# Fitting an antibody Fv to a HIT domain-containing protein

This site on a HIT domain-containing protein from the Parcubacteria group poses a problem of mixed chemistry. A helix presents two phenylalanines among lysines and carboxylates, beside an acidic loop. Covering such rings is generally favorable, but taking water from neighboring charges is costly unless they find new partners.

Target sequence: MSCIFCKIVKKEIPSDVVYEDEEILGFKDVNPEAPVHLLFVPKKHIEWTDKLSEKDLFFLAKLLSIAKKVAIEKNIFKACKFIFNVGNTGDILHIHLHLLGGWKEKIPRHNI

Starting Fv: VH: QVQLQESGPGLVKPSETLSLTCTVSGFLSGYHLKHWVRQAPGKGLEWLGVILDPDIISYNTPFTSRLTISVDTSKNQFSLKLSSVTAADTAVYYCARATYDDDVHWGQGTLVTVSS VL: EIVLTQSPDFQSVTPKEKVTITCRASQSVSKYLHWYQQKPDQSPKLLIKHASTLESGIPSRFSGSGSGTDFTLTINSLEAEDAATYYCQQDYKGPPTFGQGTKLEIK

Structure prediction before any mutation:
Amino acid sequence: MSCIFCKIVKKEIPSDVVYEDEEILGFKDVNPEAPVHLLFVPKKHIEWTDKLSEKDLFFLAKLLSIAKKVAIEKNIFKACKFIFNVGNTGDILHIHLHLLGGWKEKIPRHNI
Amino acid sequence: QVQLQESGPGLVKPSETLSLTCTVSGFLSGYHLKHWVRQAPGKGLEWLGVILDPDIISYNTPFTSRLTISVDTSKNQFSLKLSSVTAADTAVYYCARATYDDDVHWGQGTLVTVSS
Amino acid sequence: EIVLTQSPDFQSVTPKEKVTITCRASQSVSKYLHWYQQKPDQSPKLLIKHASTLESGIPSRFSGSGSGTDFTLTINSLEAEDAATYYCQQDYKGPPTFGQGTKLEIK
Repeated sequence: MSCIFCKIVKKEIPSDVVYEDEEILGFKDVNPEAPVHLLFVPKKHIEWTDKLSEKDLFFLAKLLSIAKKVAIEKNIFKACKFIFNVGNTGDILHIHLHLLGGWKEKIPRHNI
Repeated sequence: QVQLQESGPGLVKPSETLSLTCTVSGFLSGYHLKHWVRQAPGKGLEWLGVILDPDIISYNTPFTSRLTISVDTSKNQFSLKLSSVTAADTAVYYCARATYDDDVHWGQGTLVTVSS
Repeated sequence: EIVLTQSPDFQSVTPKEKVTITCRASQSVSKYLHWYQQKPDQSPKLLIKHASTLESGIPSRFSGSGSGTDFTLTINSLEAEDAATYYCQQDYKGPPTFGQGTKLEIK
């Protein structure tokens, strides 16, 4: 498996970790599109499908809950974006949640 | 080797609150689905609700006004409170814990009778 | 809410024979259909998960098949200890639901 996020989770590629528990890793995006740009990924390789179960949806709720907690801790929650790139809209199929925020004046439209 | 044990009163009066606790012998994580299921005598299984952590809880629709599920991870316990009970709430109550990888364990069940 | 309908409700069977139990869902549950066995005064025991995956420790005479709306549990050579009530259960969409159960008895 050549998934870059799986390699980051296994610590085969270095990353700037901001959150970690038994199932989720949060780290800084190496090409940030905002003053704060974080990625939250399940440690398991999970991809979006049209057949996700209720259990998968509860797991995604945990992912969002953690990203919200980190956004509050960084004082960006009042002006931030949570973004999933679904399917072939991005380069990486491993589910990952973008947290973007920290703008002081104008919030740009994103093309990520 | 994970074991679950339900505990609480076996007899509850109508209109009162049914209260049960499930004690888990192993590690209980915010990523474990902690379920309550019941079975009226001679009837099938009915799912009541699930809790992952205090912020992520789901109840079966008929129970949303009467049911509270909570968790205390420091004690490896999760609990059920069902208010305003009637004879229709007489059942064996089961707790169950599932991991994301579908490692599922059930408690032995406890009969709760609602009677004057 | 997804309704699961099992057939038959009850079956009296001879040891060593093949038994087939069906479960029909009111809408697709993909592969997220599981089978449980429950003996009197015992908690449910998981037999098969995700339509066809046999749970560890379950005898190979049990098998499952199907996807979408139509599912089958098969016991290829019935043993006396297989007398029980069998339930299908889905956790694909909405509240998890169980079928009404199929009681197997030994002749």

All structures and binding effects here are predicted by computation, not measured. Binder residues are marked heavy or light, and numbering runs sequentially along each chain. Each variant is made from, and compared with, the best design so far, called the template.

## 1. Heavy position 53

Heavy D to N at position 53: predicted binding deteriorates sharply versus the template. The aspartate forms a salt bridge with target K62, which a neutral amide cannot make. That loss may matter in this template, but the variant cannot be placed reliably enough to tell.

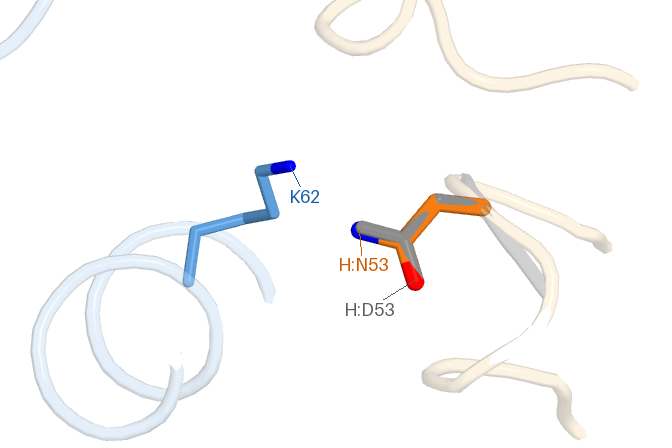
Heavy D to N at position 53, overlaid on the template's pose, with the old side chain gray, the new one orange and target K62 blue. These views use one predicted model apiece and draw its polar contacts as dashes; the text goes by what most predictions agree on, which may be fewer bonds.

## 2. Light position 94

The variant with light G to F at position 94 is predicted to bind more avidly than the template. The backbone hydrogen bond to target E54 remains, while the ring settles against target E54, K55 and F58, probably covering nonpolar surface that glycine leaves open. A few contacts shift elsewhere, and the edit is carried forward.

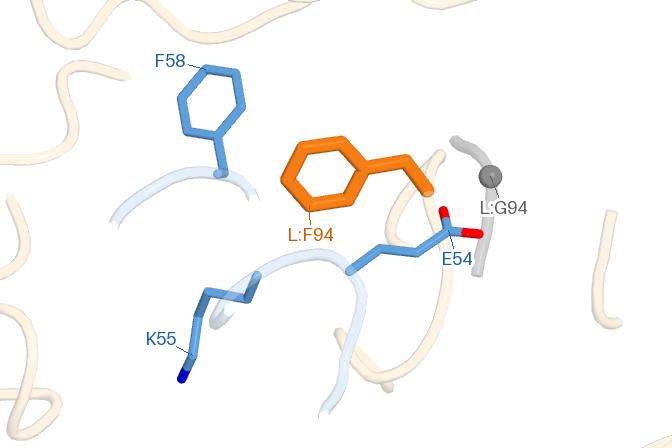
Light G to F at position 94, with target E54, K55 and F58.

## 3. Light position 32

With light Y to F at position 32, computed binding comes out weaker than for the template. Both rings rest against target S53, but only tyrosine hydrogen-bonds to target D56. Keeping a bulky ring here without its hydroxyl appears to be a poor trade.

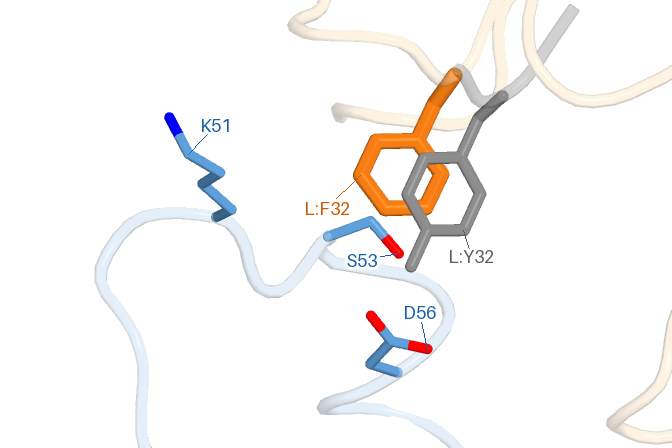
Light Y to F at position 32, with target K51, S53 and D56.

## 4. Heavy position 29 and light position 92

In the predicted complex, the variant with heavy S to R at position 29 and light Y to L at position 92 binds far less favorably than the template. Arginine touches target E22 without serine's hydrogen bond, although the heavy G30 backbone supplies one. Leucine preserves tyrosine's contacts with target S53 and E54. These modest changes do not explain so large a drop.

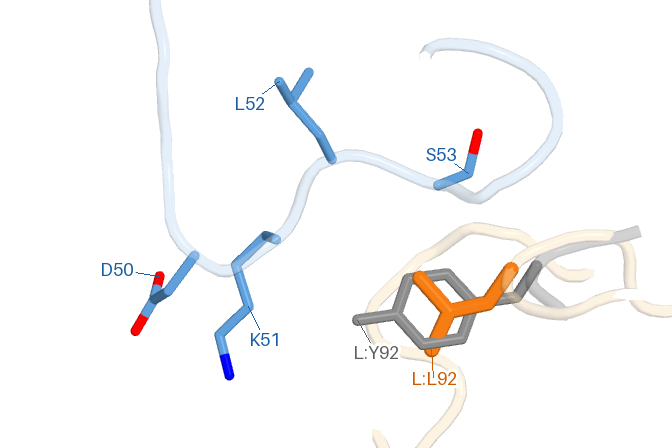
Light Y to L at position 92, with target D50, K51, L52 and S53.

## 5. Heavy positions 31 and 56

Heavy Y to R at position 31 with heavy I to Y at position 56 is predicted to perform much worse than the template. In the template, heavy Y31 lies along the acidic loop and hydrogen-bonds to target D21, while heavy I56 fits against target F58, A61 and K62. The variant has no dependable binding geometry, so the cause stays open.

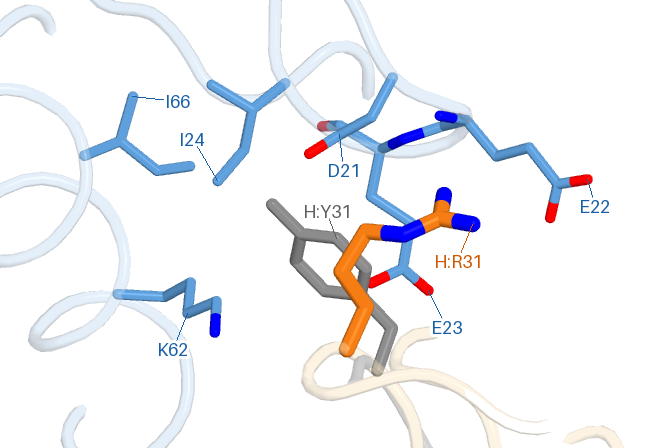
Heavy Y to R at position 31, with target D21 through I24, K62 and I66.

## 6. Light position 93

Under light K to H at position 93, interaction with the target is expected to be essentially unaffected. Lysine leans against target E54, whereas histidine hydrogen-bonds to it. The two contacts seem of similar worth, and the template keeps lysine.

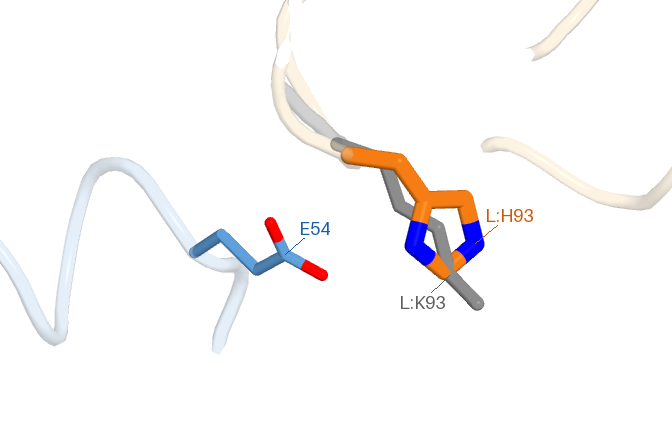
Light K to H at position 93, with target E54.

## 7. Heavy position 56 and light position 94

Heavy I to R at position 56 with light F to H at position 94: modelled binding falls far below the template's. Both original side chains touch target F58, and both replacements are more polar. Poorer cover for that ring is a plausible cause, though the variant's placement is too uncertain to show it.

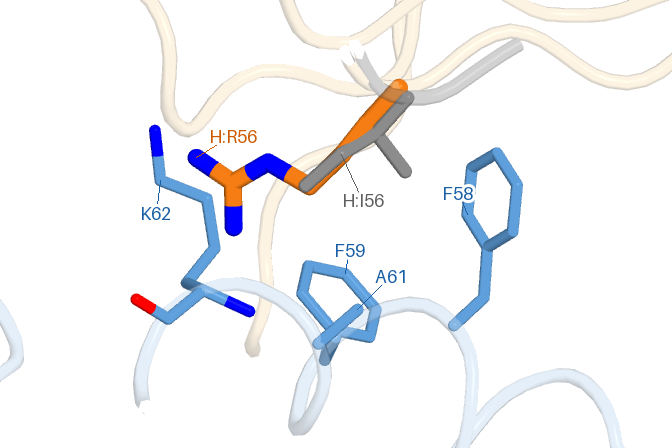
Heavy I to R at position 56, overlaid on the template's pose, with target F58, F59, A61 and K62.

## 8. Heavy positions 33 and 102

The variant with heavy L to V at position 33 and heavy D to K at position 102 is expected to bind much less avidly than the template. Leucine contacts target K55, F58 and F59, and aspartate pairs with that same lysine. Shorter reach and charge repulsion could each hurt, but no trustworthy structure emerges to test either idea.

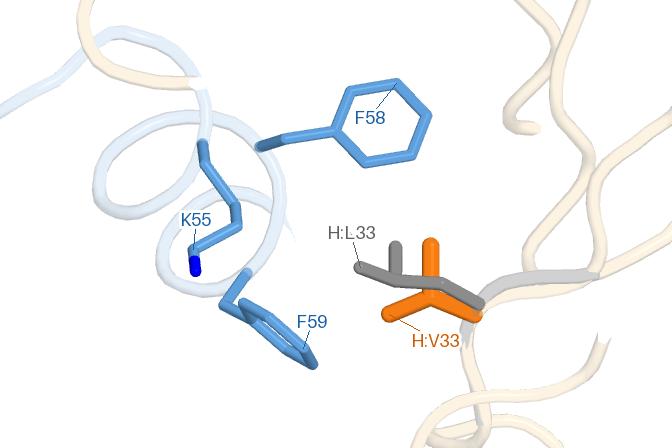
Heavy L to V at position 33, overlaid on the template's pose, with target K55, F58 and F59.

## 9. Heavy position 30

With heavy G to K at position 30, predicted binding is weaker than for the template. Glycine only grazes target K62. Lysine gains a hydrogen bond to target Y19 and a salt bridge to target D21, but brings its positive charge against target K62. Repulsion may outweigh both gains.

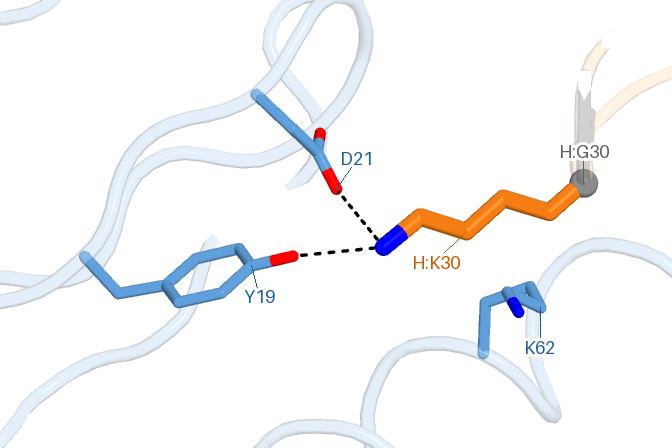
Heavy G to K at position 30, with target Y19, D21 and K62.

## 10. Heavy positions 30 and 33

In the modelled complex, the variant with heavy G to S at position 30 and heavy L to F at position 33 binds more favorably than the template. Serine turns a glancing contact with target K62 into a hydrogen bond without adding charge. Phenylalanine meets target K55, F58 and F59 as leucine does, perhaps covering them more fully. Either edit could be responsible, and both are carried forward.

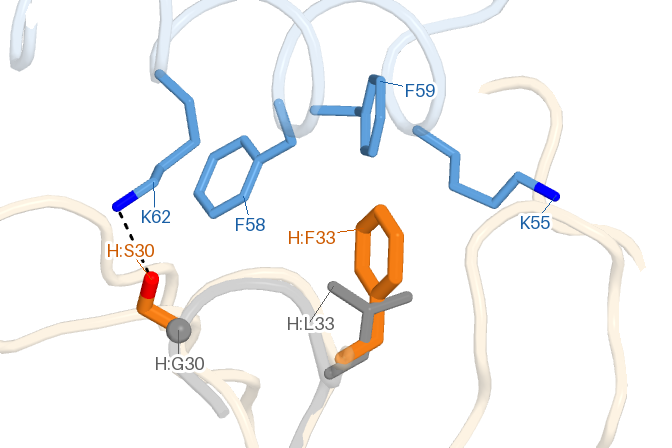
Heavy L to F at position 33 and G to S at position 30, with target K55, F58, F59 and K62.

## 11. Heavy position 31 and light position 32

Heavy Y to F at position 31 with light Y to R at position 32 is expected to perform worse than the template. Phenylalanine retains the packing but loses the hydrogen bond to target D21. Arginine gives up the bond to target D56 and sits near the like charge of target K55, which also loses its bond to the heavy Y100 backbone. Any of these could contribute.

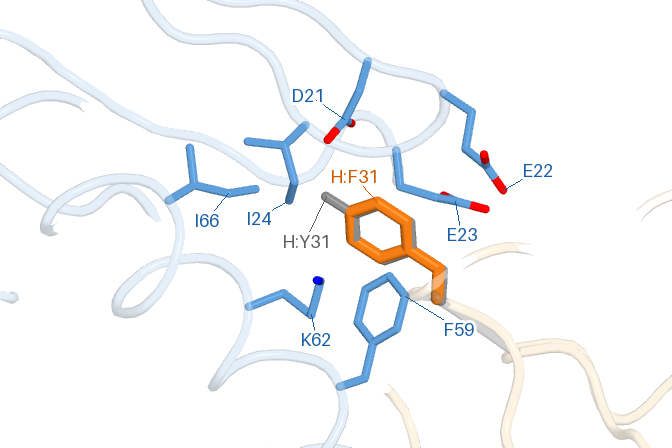
Heavy Y to F at position 31, with target D21 through I24, F59 and K62.

## 12. Heavy position 31 and light position 32

Under heavy Y to G at position 31 and light Y to N at position 32, interaction is predicted to be favored over the template's. Glycine gives up the tyrosine's contacts and hydrogen-bonds through its backbone to target E23. Asparagine loses target D56 and scarcely reaches target S53.

Heavy S29 moves its hydrogen bond from target E22 to E23, heavy D101 adds packing against target K44, and heavy D53 loses its salt bridge. The smaller residues may let the loops settle better, although the contacts do not clearly account for the gain. Both edits are carried forward.

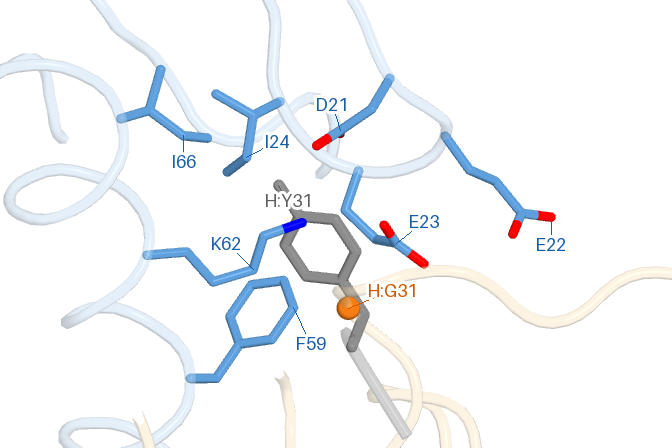
Heavy Y to G at position 31, with target D21 through I24, F59 and K62.

## 13. Light position 92

Light Y to W at position 92: computed binding holds about steady versus the template. Tryptophan keeps the contact with target S53 and the backbone bond to target E54, and also reaches target K51 and L52. The wider coverage brings no evident benefit, so tyrosine stays.

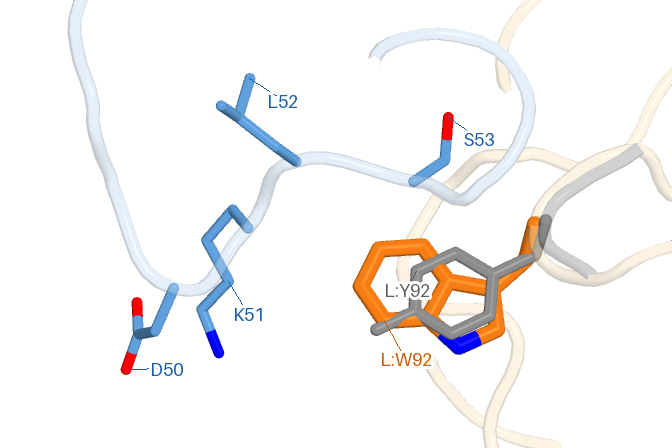
Light Y to W at position 92, with target D50, K51, L52 and S53.

## 14. Heavy position 102

The variant with heavy D to P at position 102 is predicted to bind less avidly than the template. A salt bridge to target K55 gives way to marginal contact. Heavy S29 and G31 also lose their bonds to target E23, while heavy D53 regains its salt bridge. The lost charge pair is a plausible cause, though proline may also reshape its loop.

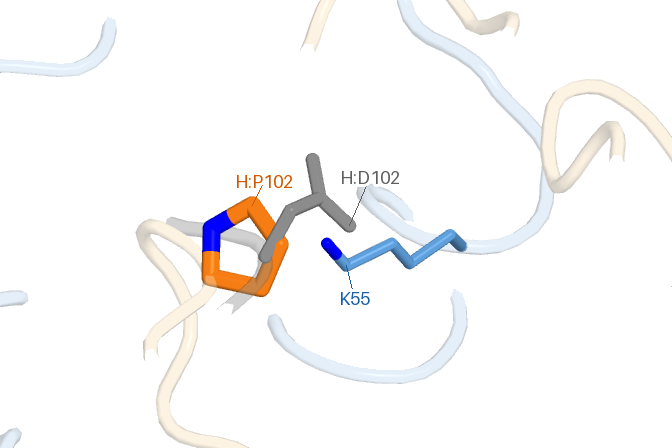
Heavy D to P at position 102, with target K55.

## 15. Heavy position 52

With heavy L to K at position 52, modelled binding comes out far weaker than for the template. Leucine lies against target F58 and K62. Lysine keeps both contacts, reaches target F59 and pairs with target E23, which loses its bond to heavy S29. Burying a charge beside the rings probably costs more than the salt bridge returns.

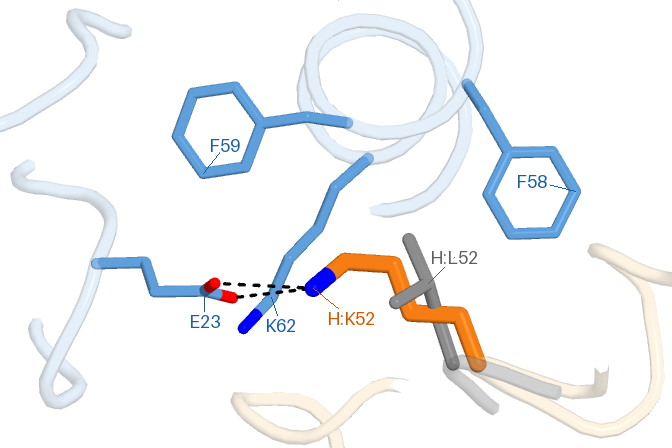
Heavy L to K at position 52, with target E23, F58, F59 and K62.

## 16. Light position 91

In the computed complex, the variant with light D to G at position 91 binds less favorably than the template. Aspartate forms a salt bridge with target K55, whereas glycine only brushes target S53 and K55. Light F94 also loses its packing against target E54. The result suggests that target K55 benefits from a second acidic partner.

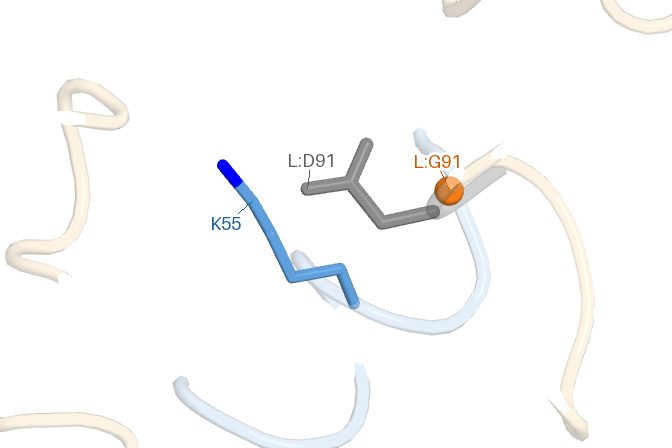
Light D to G at position 91, with target K55.

## 17. Heavy position 57 and light position 92

Heavy I to T at position 57 with light Y to D at position 92 is predicted to perform worse than the template. Neither isoleucine nor threonine makes much contact with target F58. Aspartate keeps the backbone bond to target E54 but loses the packing on target S53. This hints at the light edit, though its effect is not isolated.

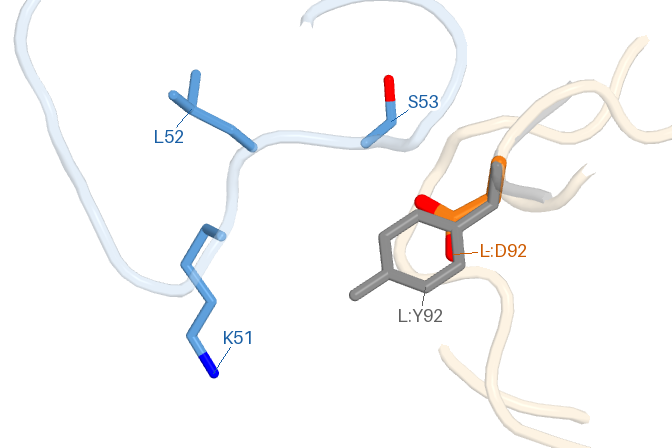
Light Y to D at position 92, with target K51, L52 and S53.

## What the predictions favor

The best design is variant 12, predicted to bind far better than the start, with a confidently modelled interface. It differs from the start in carrying heavy S30, G31 and F33 and light N32 and F94.

Final Fv: VH: QVQLQESGPGLVKPSETLSLTCTVSGFLSSGHFKHWVRQAPGKGLEWLGVILDPDIISYNTPFTSRLTISVDTSKNQFSLKLSSVTAADTAVYYCARATYDDDVHWGQGTLVTVSS VL: EIVLTQSPDFQSVTPKEKVTITCRASQSVSKNLHWYQQKPDQSPKLLIKHASTLESGIPSRFSGSGSGTDFTLTINSLEAEDAATYYCQQDYKFPPTFGQGTKLEIK

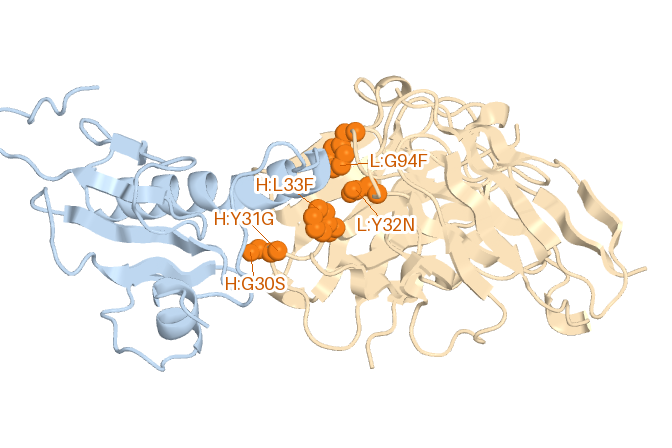
The whole final complex, with the target pale blue, the binder pale orange and side chains that differ from the start as orange spheres.

The predictions favor nonpolar cover around target F58 and F59, supplied by heavy F33, L52 and I56 and light F94. They also favor acids facing target K55, at heavy 102 and light 91. Heavy Y100 and D101 extend the interface toward target K44, though no variant tests them. Near the acidic loop and target K62, the best design uses small, neutral hydrogen-bonding residues at heavy 29 to 31, together with asparagine at light 32. Light 92 accepts tyrosine or tryptophan.

The models argue against charge beside the target's phenylalanines, positive side chains next to its lysines, and removal of either acid facing target K55.